Designing a minibinder against a Bacillales DUF3892 protein

The site on this DUF3892 domain-containing protein from Bacillales posed a largely polar problem. Its strands and loops mixed arginines and aspartates with only a few hydrophobic side chains, so a binder had to accommodate both kinds of charge and compete with water for hydrogen bonds.

Target sequence: MAEQVVAVRKNGDGDIIELKLSSGQVVDYKQAQQMADNGEIEHVNTFQGRDGDKHLRSDADGDPTNNLDNLPTF

Starting minibinder, 84 residues: SEKEKVREVAEDLQDVLKQLRKMAETSPNPAYKIAYNELKRVLNGRPTVAELKRVYHLLMRVLPKDGHQLQVKIIFKEAGMNVN

Predicted starting complex, target first:
């Protein structure tokens, strides 16, 4: 069953460092990328940055409830 | 060179244009379609540094403050194009 992100934890620079999933599981940013690539997290996808790193973004569906920026912090 | 920087940024912004198109198709917010049309106009022409800087600030106002804004920041930073 695919999960959804329900909350995020950010560092002092505002970068997402951990994500809380609908199961209650907390994963770090790298694990969340792997899960999104495997289709295990809904409403998010990844892109390869020219900086050499993979990054997580909300799906482009026009639904603001899916934006990671709109999620509560924990 | 400046020519190479412009080409690199313009090429990478094609994915951003695709994301904006999807947002404009699914959201009633007119800001997405306005931004999509402007980015499309700039990329279909011969973009200048000044136009790309203006587009940067437009995208930072319109795009979600998650990986979408981050993607734009990375594109300009890695090409070495000053946005100020």
């Amino acid at each position: 069953m695919a999960e959804q992100v329900v909350a995020v934890r950010k560092n002092g620079d505002g970068d997402i460092i951990e994500l809380k999933l609908s199961s209650g599981q907390v994963v770090d940013y790298k694990q969340a990328q792997q899960m999104a690539d495997n289709g295990e997290i809904e409403h998010v996808n990844t892109f390869q940055g020219r900086d050499g790193d993979k990054h997580l973004r909300s799906d482009a569906d026009g639904d603001p409830t899916n934006n990671l920026d709109n999620l509560p912090t924990f | 060179s400046e020519k190479e920087k412009v080409r690199e940024v313009a090429e990478d912004l094609q994915d951003v244009l695709k994301q904006l198109r999807k947002m404009a198709e699914t959201s009633p917010n007119p800001a997405y379609k306005i931004a999509y049309n402007e980015l499309k106009r700039v990329l279909n022409g011969r973009p200048t540094v000044a136009e790309l800087k203006r587009v940067y600030h437009l995208l930072m106002r319109v795009l979600p403050k998650d990986g979408h804004q981050l993607q734009v920041k990375i594109i300009f930073k890695e090409a070495g194009m000053n946005v100020n």

All structures and binding changes here came from computed predictions, and none was measured. In the starting model, binder helices 1 and 4 and the loop leading into helix 4 made most of the interface. Each mutant was built from the best design so far, and mutations always refer to the binder.

The first mutant combined E8F, G67N and E78K. Binder E8 had formed a salt bridge with target R50, G67 had grazed target F47, L56 and R57, and E78 had rested on target R50 and D51. The combination was likely a large setback. The mutant could not be placed reliably on the target. Losing the salt bridge or crowding the glycine's space may have contributed.

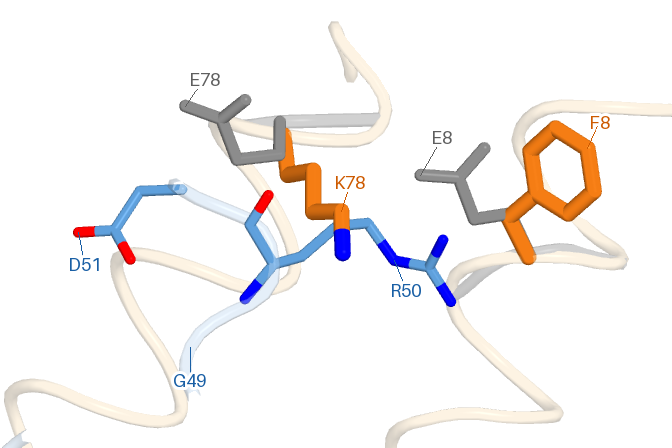
E78K and E8F overlaid on the earlier pose near target G49, R50 and D51, with old side chains gray, new ones orange and target residues blue. Here and below, any dashes link polar atoms that lie close in one sampled model; only those that persist from model to model count as bonds in the text.

E8A and H68F replaced the same glutamate and a histidine that lay against target R57 and hydrogen-bonded to the backbone of target S58. With these mutations, the binder was predicted to grip the target worse. No dependable pose emerged, though neither new side chain could have supplied its predecessor's polar bond.

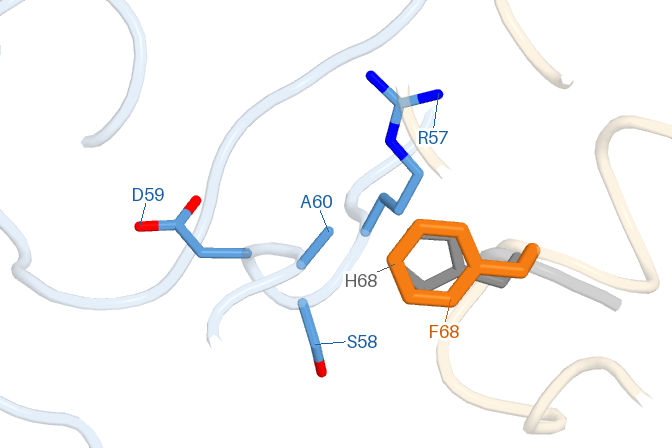
H68F beside target R57, S58, D59 and A60.

S27T, I74F and E78Y came next. Binder S27 had touched target G62, I74 target D51 and H55, and E78 target R50 and D51. Of the starting design and this mutant, the better predicted binder was the starting design, by far. The mutant's placement was uncertain, leaving the cause open.

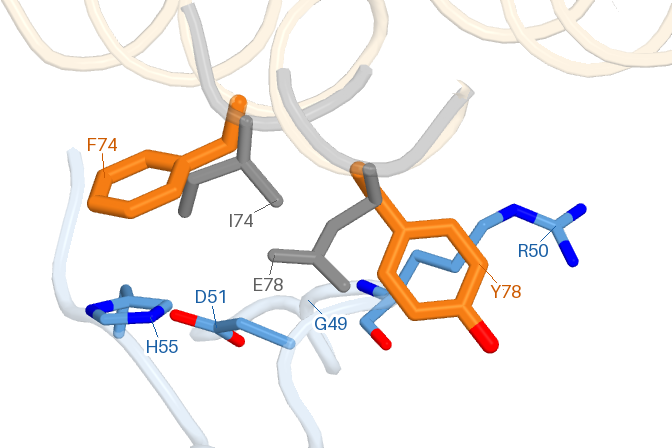
I74F and E78Y overlaid on the earlier pose near target G49, R50, D51 and H55.

K65T changed a loop lysine that leaned on target D69. It was likely an improvement, and was carried forward. The threonine kept that contact and hydrogen-bonded to target N67 and D69, suggesting that a short hydroxyl side chain suited this polar patch. Binder D66 gained a contact with target N67 as P64 lost one, and binder T26 lost its bond to the backbone of target G62.

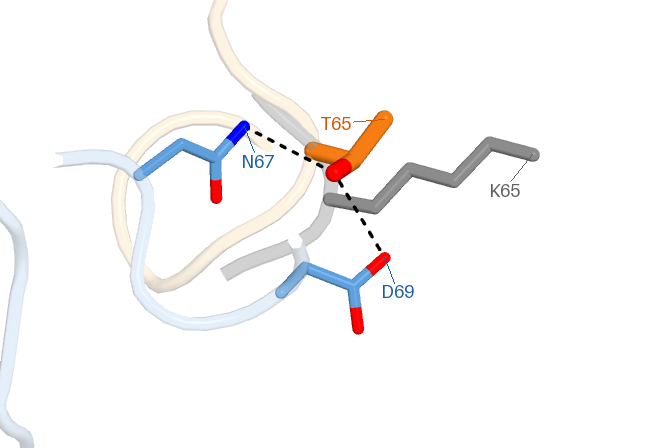
K65T beside target N67 and D69.

M23W and I74L altered a methionine resting on target A60 and an isoleucine that now touched target F47 and H55. With this pair, the binder was expected to grip the target far worse than the K65T design. There was no trustworthy pose to show which mutation was responsible.

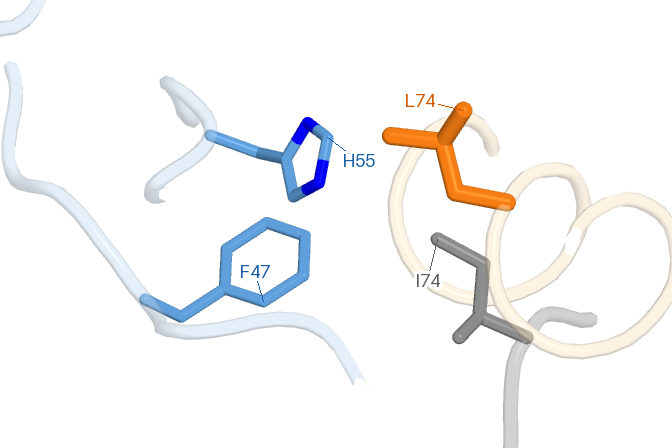
I74L beside target F47 and H55.

I74L was then paired with E78Y. While binder I74 touched target F47 and H55, E78 lay against target R50 and bonded to its backbone, close to the like charge of target D51. Between the best design so far and this mutant, the prediction favored the mutant, and both mutations were kept. Binder L74 settled against target D51, and Y78 against target R50 and D51, although binder E8 and E11 lost salt bridges to that arginine. Relief of charge repulsion may have helped, but each mutation had also appeared in a losing combination, so the benefit seemed to depend on context.

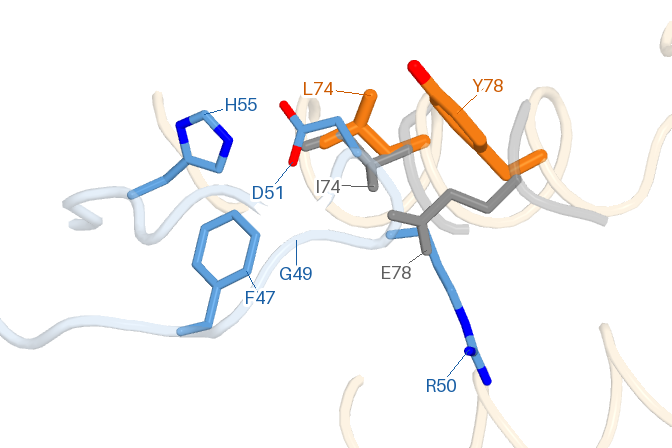
E78Y and I74L beside target F47, G49, R50, D51 and H55.

Q69N shortened a helix 4 residue that had no lasting contact with the target. It was likely a large setback. The mutant had no reliable pose, and contacts did not explain why. Asparagine favors helices less than glutamine does, so it may have unsettled the start of this one.

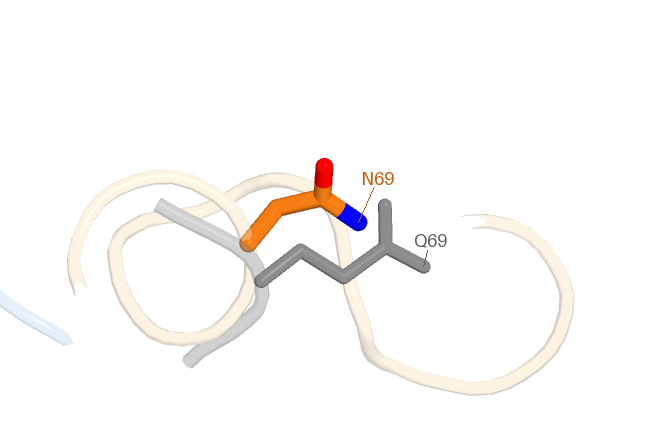
Q69N, with no target residue near enough to draw.

D66T and H68Q changed two residues that hydrogen-bonded to the backbone of target S58. Binder D66 also bonded to that serine's side chain and the backbone of target L68, and binder H68 touched target R57. With these mutations, the modelled grip was far worse. No clear pose remained, perhaps because threonine could not reproduce the carboxylate's network of bonds.

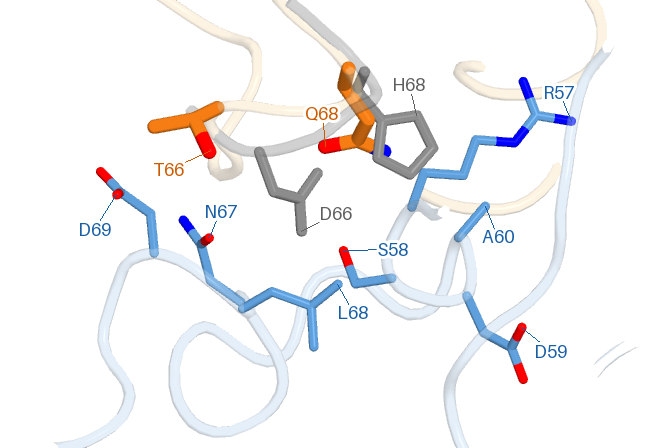
D66T and H68Q overlaid on the earlier pose near target R57, S58, N67 and L68.

D12Y, D66H and L74V replaced the same loop aspartate, another aspartate paired with target R50, and the leucine against target D51. Of the best design so far and this mutant, the former was by far the better predicted binder. The mutant could not be positioned with confidence. Losing both carboxylates was a plausible cause, though no mutation was isolated.

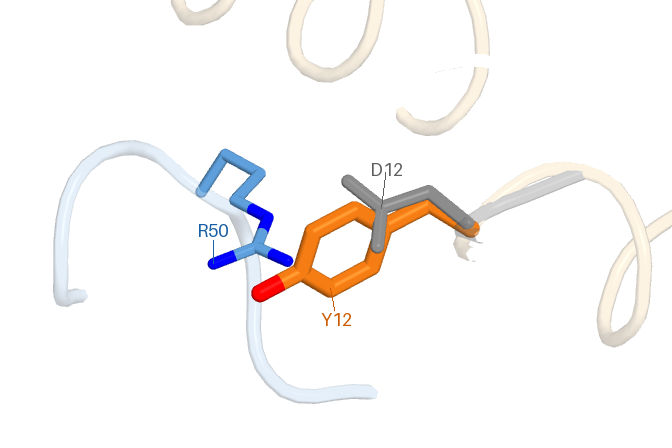
D12Y overlaid on the earlier pose near target R50.

T65K and H68N restored the loop lysine and exchanged the histidine for a small amide. Binder T65 had bonded to target N67 and D69, and H68 had engaged target R57 and S58. The pair was likely a large setback. Binder N68 kept the histidine's contacts, and K65 touched target D69 and bonded to it through the lysine's backbone. Elsewhere, binder Q19, T26 and Y32 lost contacts with target A60, D61 and G62, respectively, though T26 gained a bond to the backbone of target G62. A looser fit along that loop, with the loss of threonine's bonds, may explain the result.

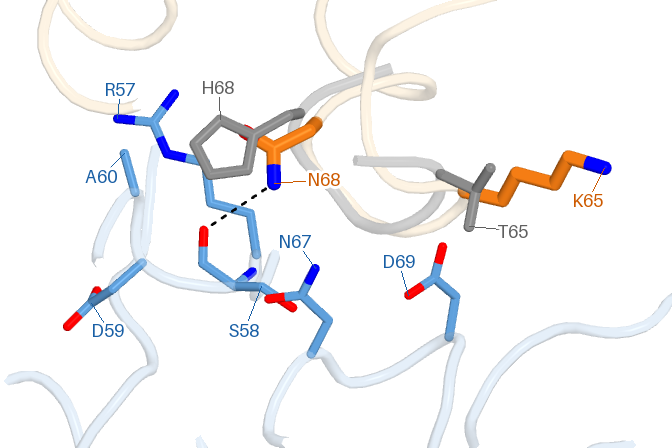
H68N and T65K beside target R57, S58, N67 and D69.

D12N neutralized an aspartate that formed a salt bridge with target R50. With this mutation alone, the binder was predicted to grip the target far worse. Its pose became uncertain. Since asparagine is nearly the same shape, the negative charge was probably what mattered.

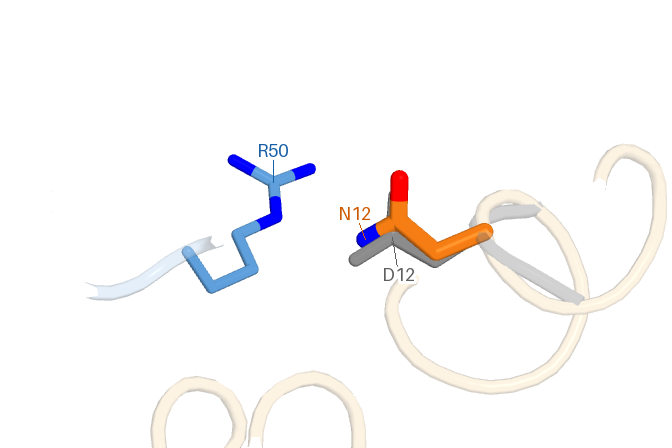
D12N overlaid on the earlier pose near target R50.

H68W and Y78E enlarged the residue beside target R57 and S58 and removed the ring against target R50 and D51. Compared with this mutant, the best design so far was expected to bind much better. No convincing pose was found, so crowding by tryptophan and renewed repulsion from target D51 were only possibilities.

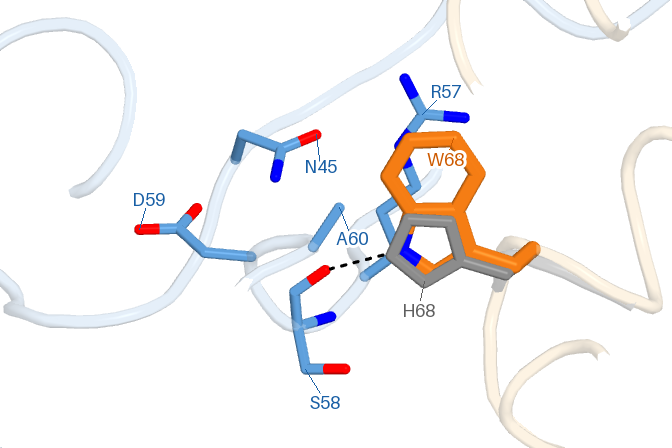
H68W beside target N45, R57, S58, D59 and A60.

M23W, T65K and H68N were tried together. Binder M23 had touched only target A60, T65 had bonded to target N67 and D69, and H68 had engaged target R57 and S58. The combination was likely an improvement, and all three were carried forward. Binder W23 spread across target S58, D59, A60 and N67, while K65 and N68 behaved as in the earlier double mutant. Binder G67 gained a backbone-to-backbone bond with target L56, and D66 reached target R57. Binder T26 took over from Q19 and K22 against target A60, losing its bond to target D61.

Only M23W separated this mutant from the T65K and H68N pair, so the tryptophan made the difference in that background, probably by covering the target loop with its broad ring. It had fared badly alongside binder T65, H68, L74 and E78, so its value apparently depended on the rest of the interface.

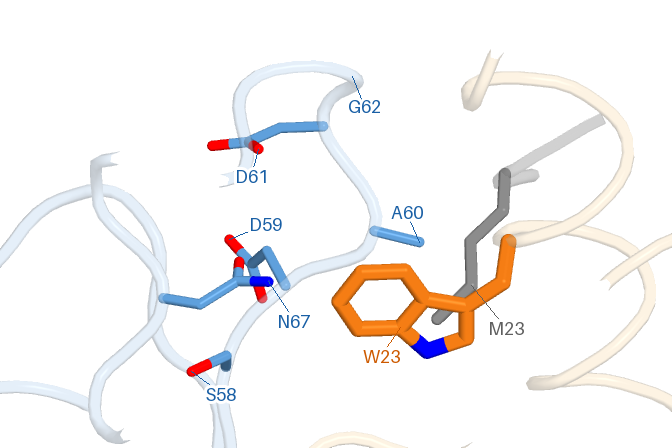
M23W beside target S58, D59, A60, D61, G62 and N67.

R41K and E51S changed residues in binder helices 2 and 3, neither in regular contact with the target. With them, the predicted grip was about the same, and they were not kept. The replacements also stayed off the interface.

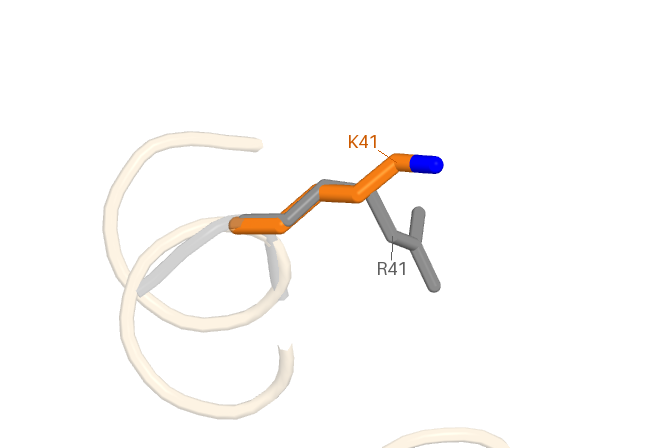
R41K, with no target residue near enough to draw.

E8S, L74S and Y78F followed. Binder E8 was again forming a salt bridge with target R50, L74 touched target D51, and Y78 touched both. Of the two designs, the best so far and this mutant, the better predicted binder was the former. Binder S8 and S74 hydrogen-bonded to target R50 and D51, respectively, while F78 touched only the arginine. The serine bonds may not have repaid the lost charge pairing and packing.

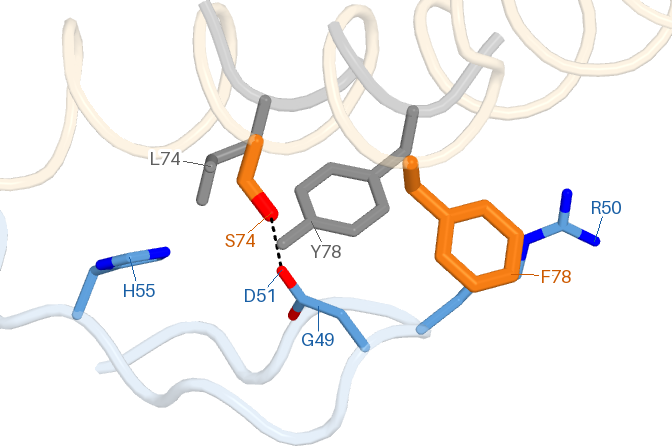
L74S and Y78F beside target G49, R50, D51 and H55.

K33A trimmed a helix 2 lysine with no persistent target contact. It was likely a wash, and was left behind. The alanine made no lasting contact either, which probably explained the indifference.

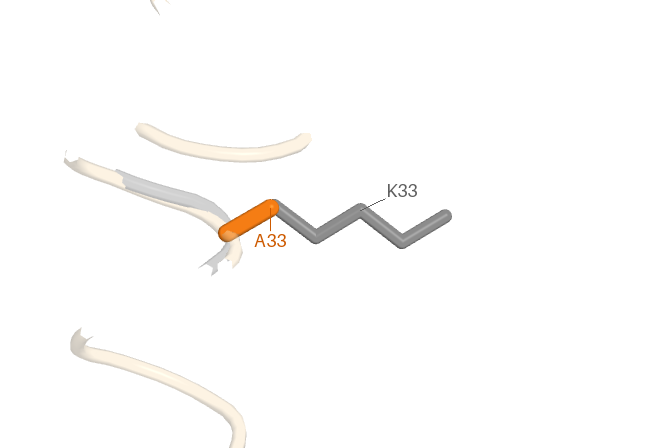
K33A, with no target residue near enough to draw.

W23F and V83I changed the tryptophan spanning target S58, D59, A60 and N67, and a loop valine outside the interface. With these mutations, the binder was expected to hold the target far less well. Binder F23 reached only target A60, and I83 remained uninvolved. Binder T26 gained a bond to the backbone of target A60, but D66 came close to the like charge of target D69. The smaller ring's reduced coverage was the likelier cause.

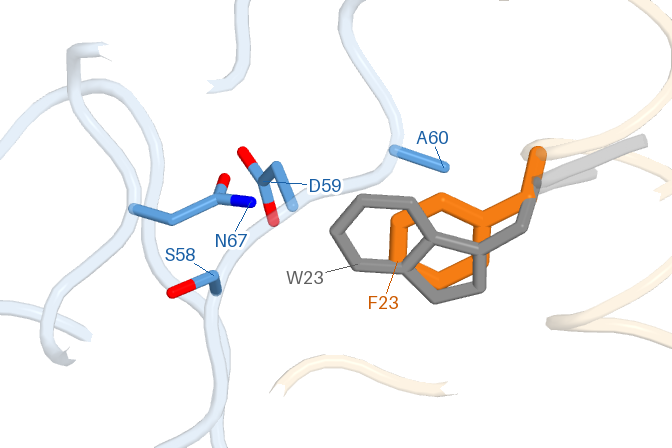
W23F beside target S58, D59, A60 and N67.

Q19E, N68S and L74E were made together. Binder Q19 and N68 had both lain against target R57, N68 had bonded to the backbone of target S58, and L74 had touched target D51. Between this mutant and the best design so far, the prediction strongly favored the latter. Binder E19 gained a salt bridge to target R57, but D15 lost its own, and S68 merely brushed that arginine, without the bond to target S58. Binder E74 reached target G49 and R50, bonding to the latter's backbone, but sat near the negative charge of target D51. Repulsion and the missing hydrogen bond probably outweighed the gains.

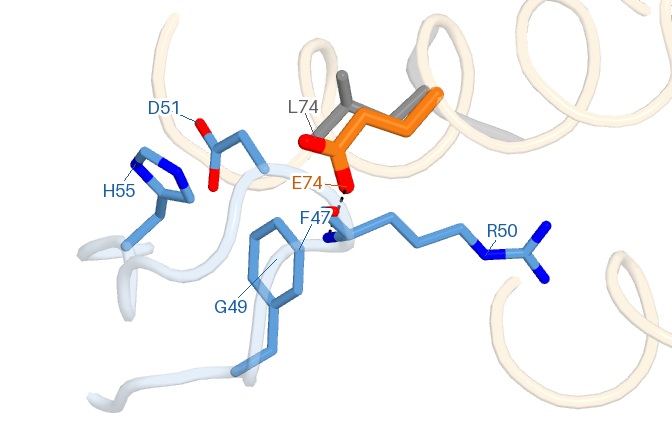
L74E beside target F47, G49, R50, D51 and H55.

K5I, N44S and E51S altered residues in binder helices 1, 2 and 3 that did not consistently touch the target. The set was likely a wash, and was not adopted. The new side chains likewise stayed out of the interface.

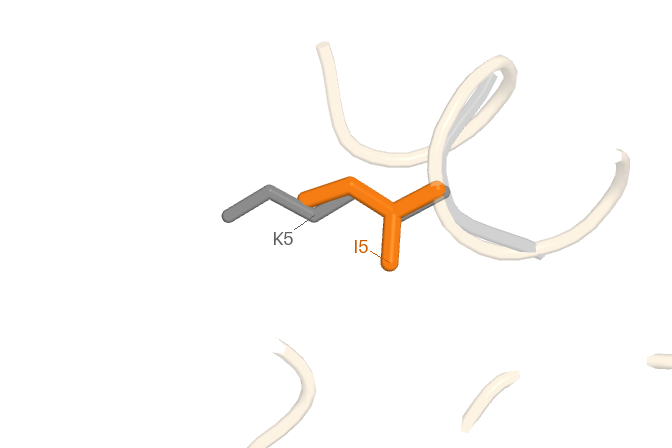
K5I, with no target residue near enough to draw.

The best design overall carried M23W, H68N, I74L and E78Y, with position 65 back at its original lysine. It was predicted to bind far better than the starting design, with a confidently modelled interface.

Final sequence: SEKEKVREVAEDLQDVLKQLRKWAETSPNPAYKIAYNELKRVLNGRPTVAELKRVYHLLMRVLPKDGNQLQVKLIFKYAGMNVN

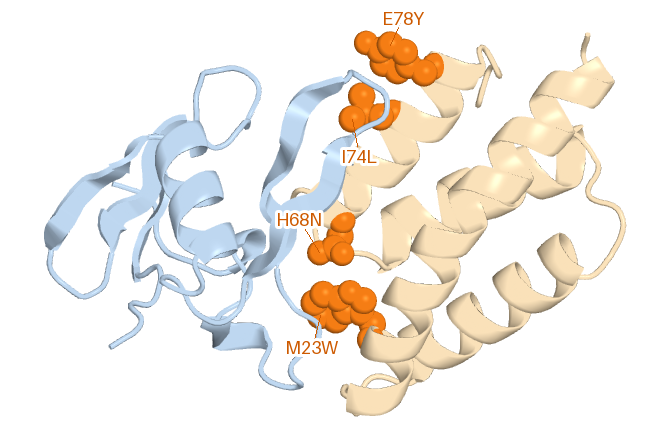
The final complex, with the target pale blue, the binder pale orange and side chains that differ from the start shown as orange spheres.

The predictions favored a binder that met the target's arginines with acids on helix 1: E8 and D12 against target R50, and D15 against target R57. The evidence for charge was clearest at binder position 12. They also favored tryptophan at binder position 23 over target S58 to A60 and N67, when accompanied by K65, N68, L74 and Y78. Binder D66, G67 and N68 supplied hydrogen bonds to the target strand at L56 and S58, while binder L70 and Q71 covered target H55 and F47. Near target D51, the preferred pair was an uncharged leucine and tyrosine at binder positions 74 and 78. Either threonine or lysine at binder position 65 could engage target D69, depending on the background.

The predictions disfavored neutralizing binder D12 or shortening Q69 to asparagine, even though the latter made no lasting contact. They also went against combinations that replaced binder D66, shrank W23, put phenylalanine, tryptophan or serine at position 68, or introduced an acid beside target D51. The mutations tried on helices 2 and 3 made little predicted difference.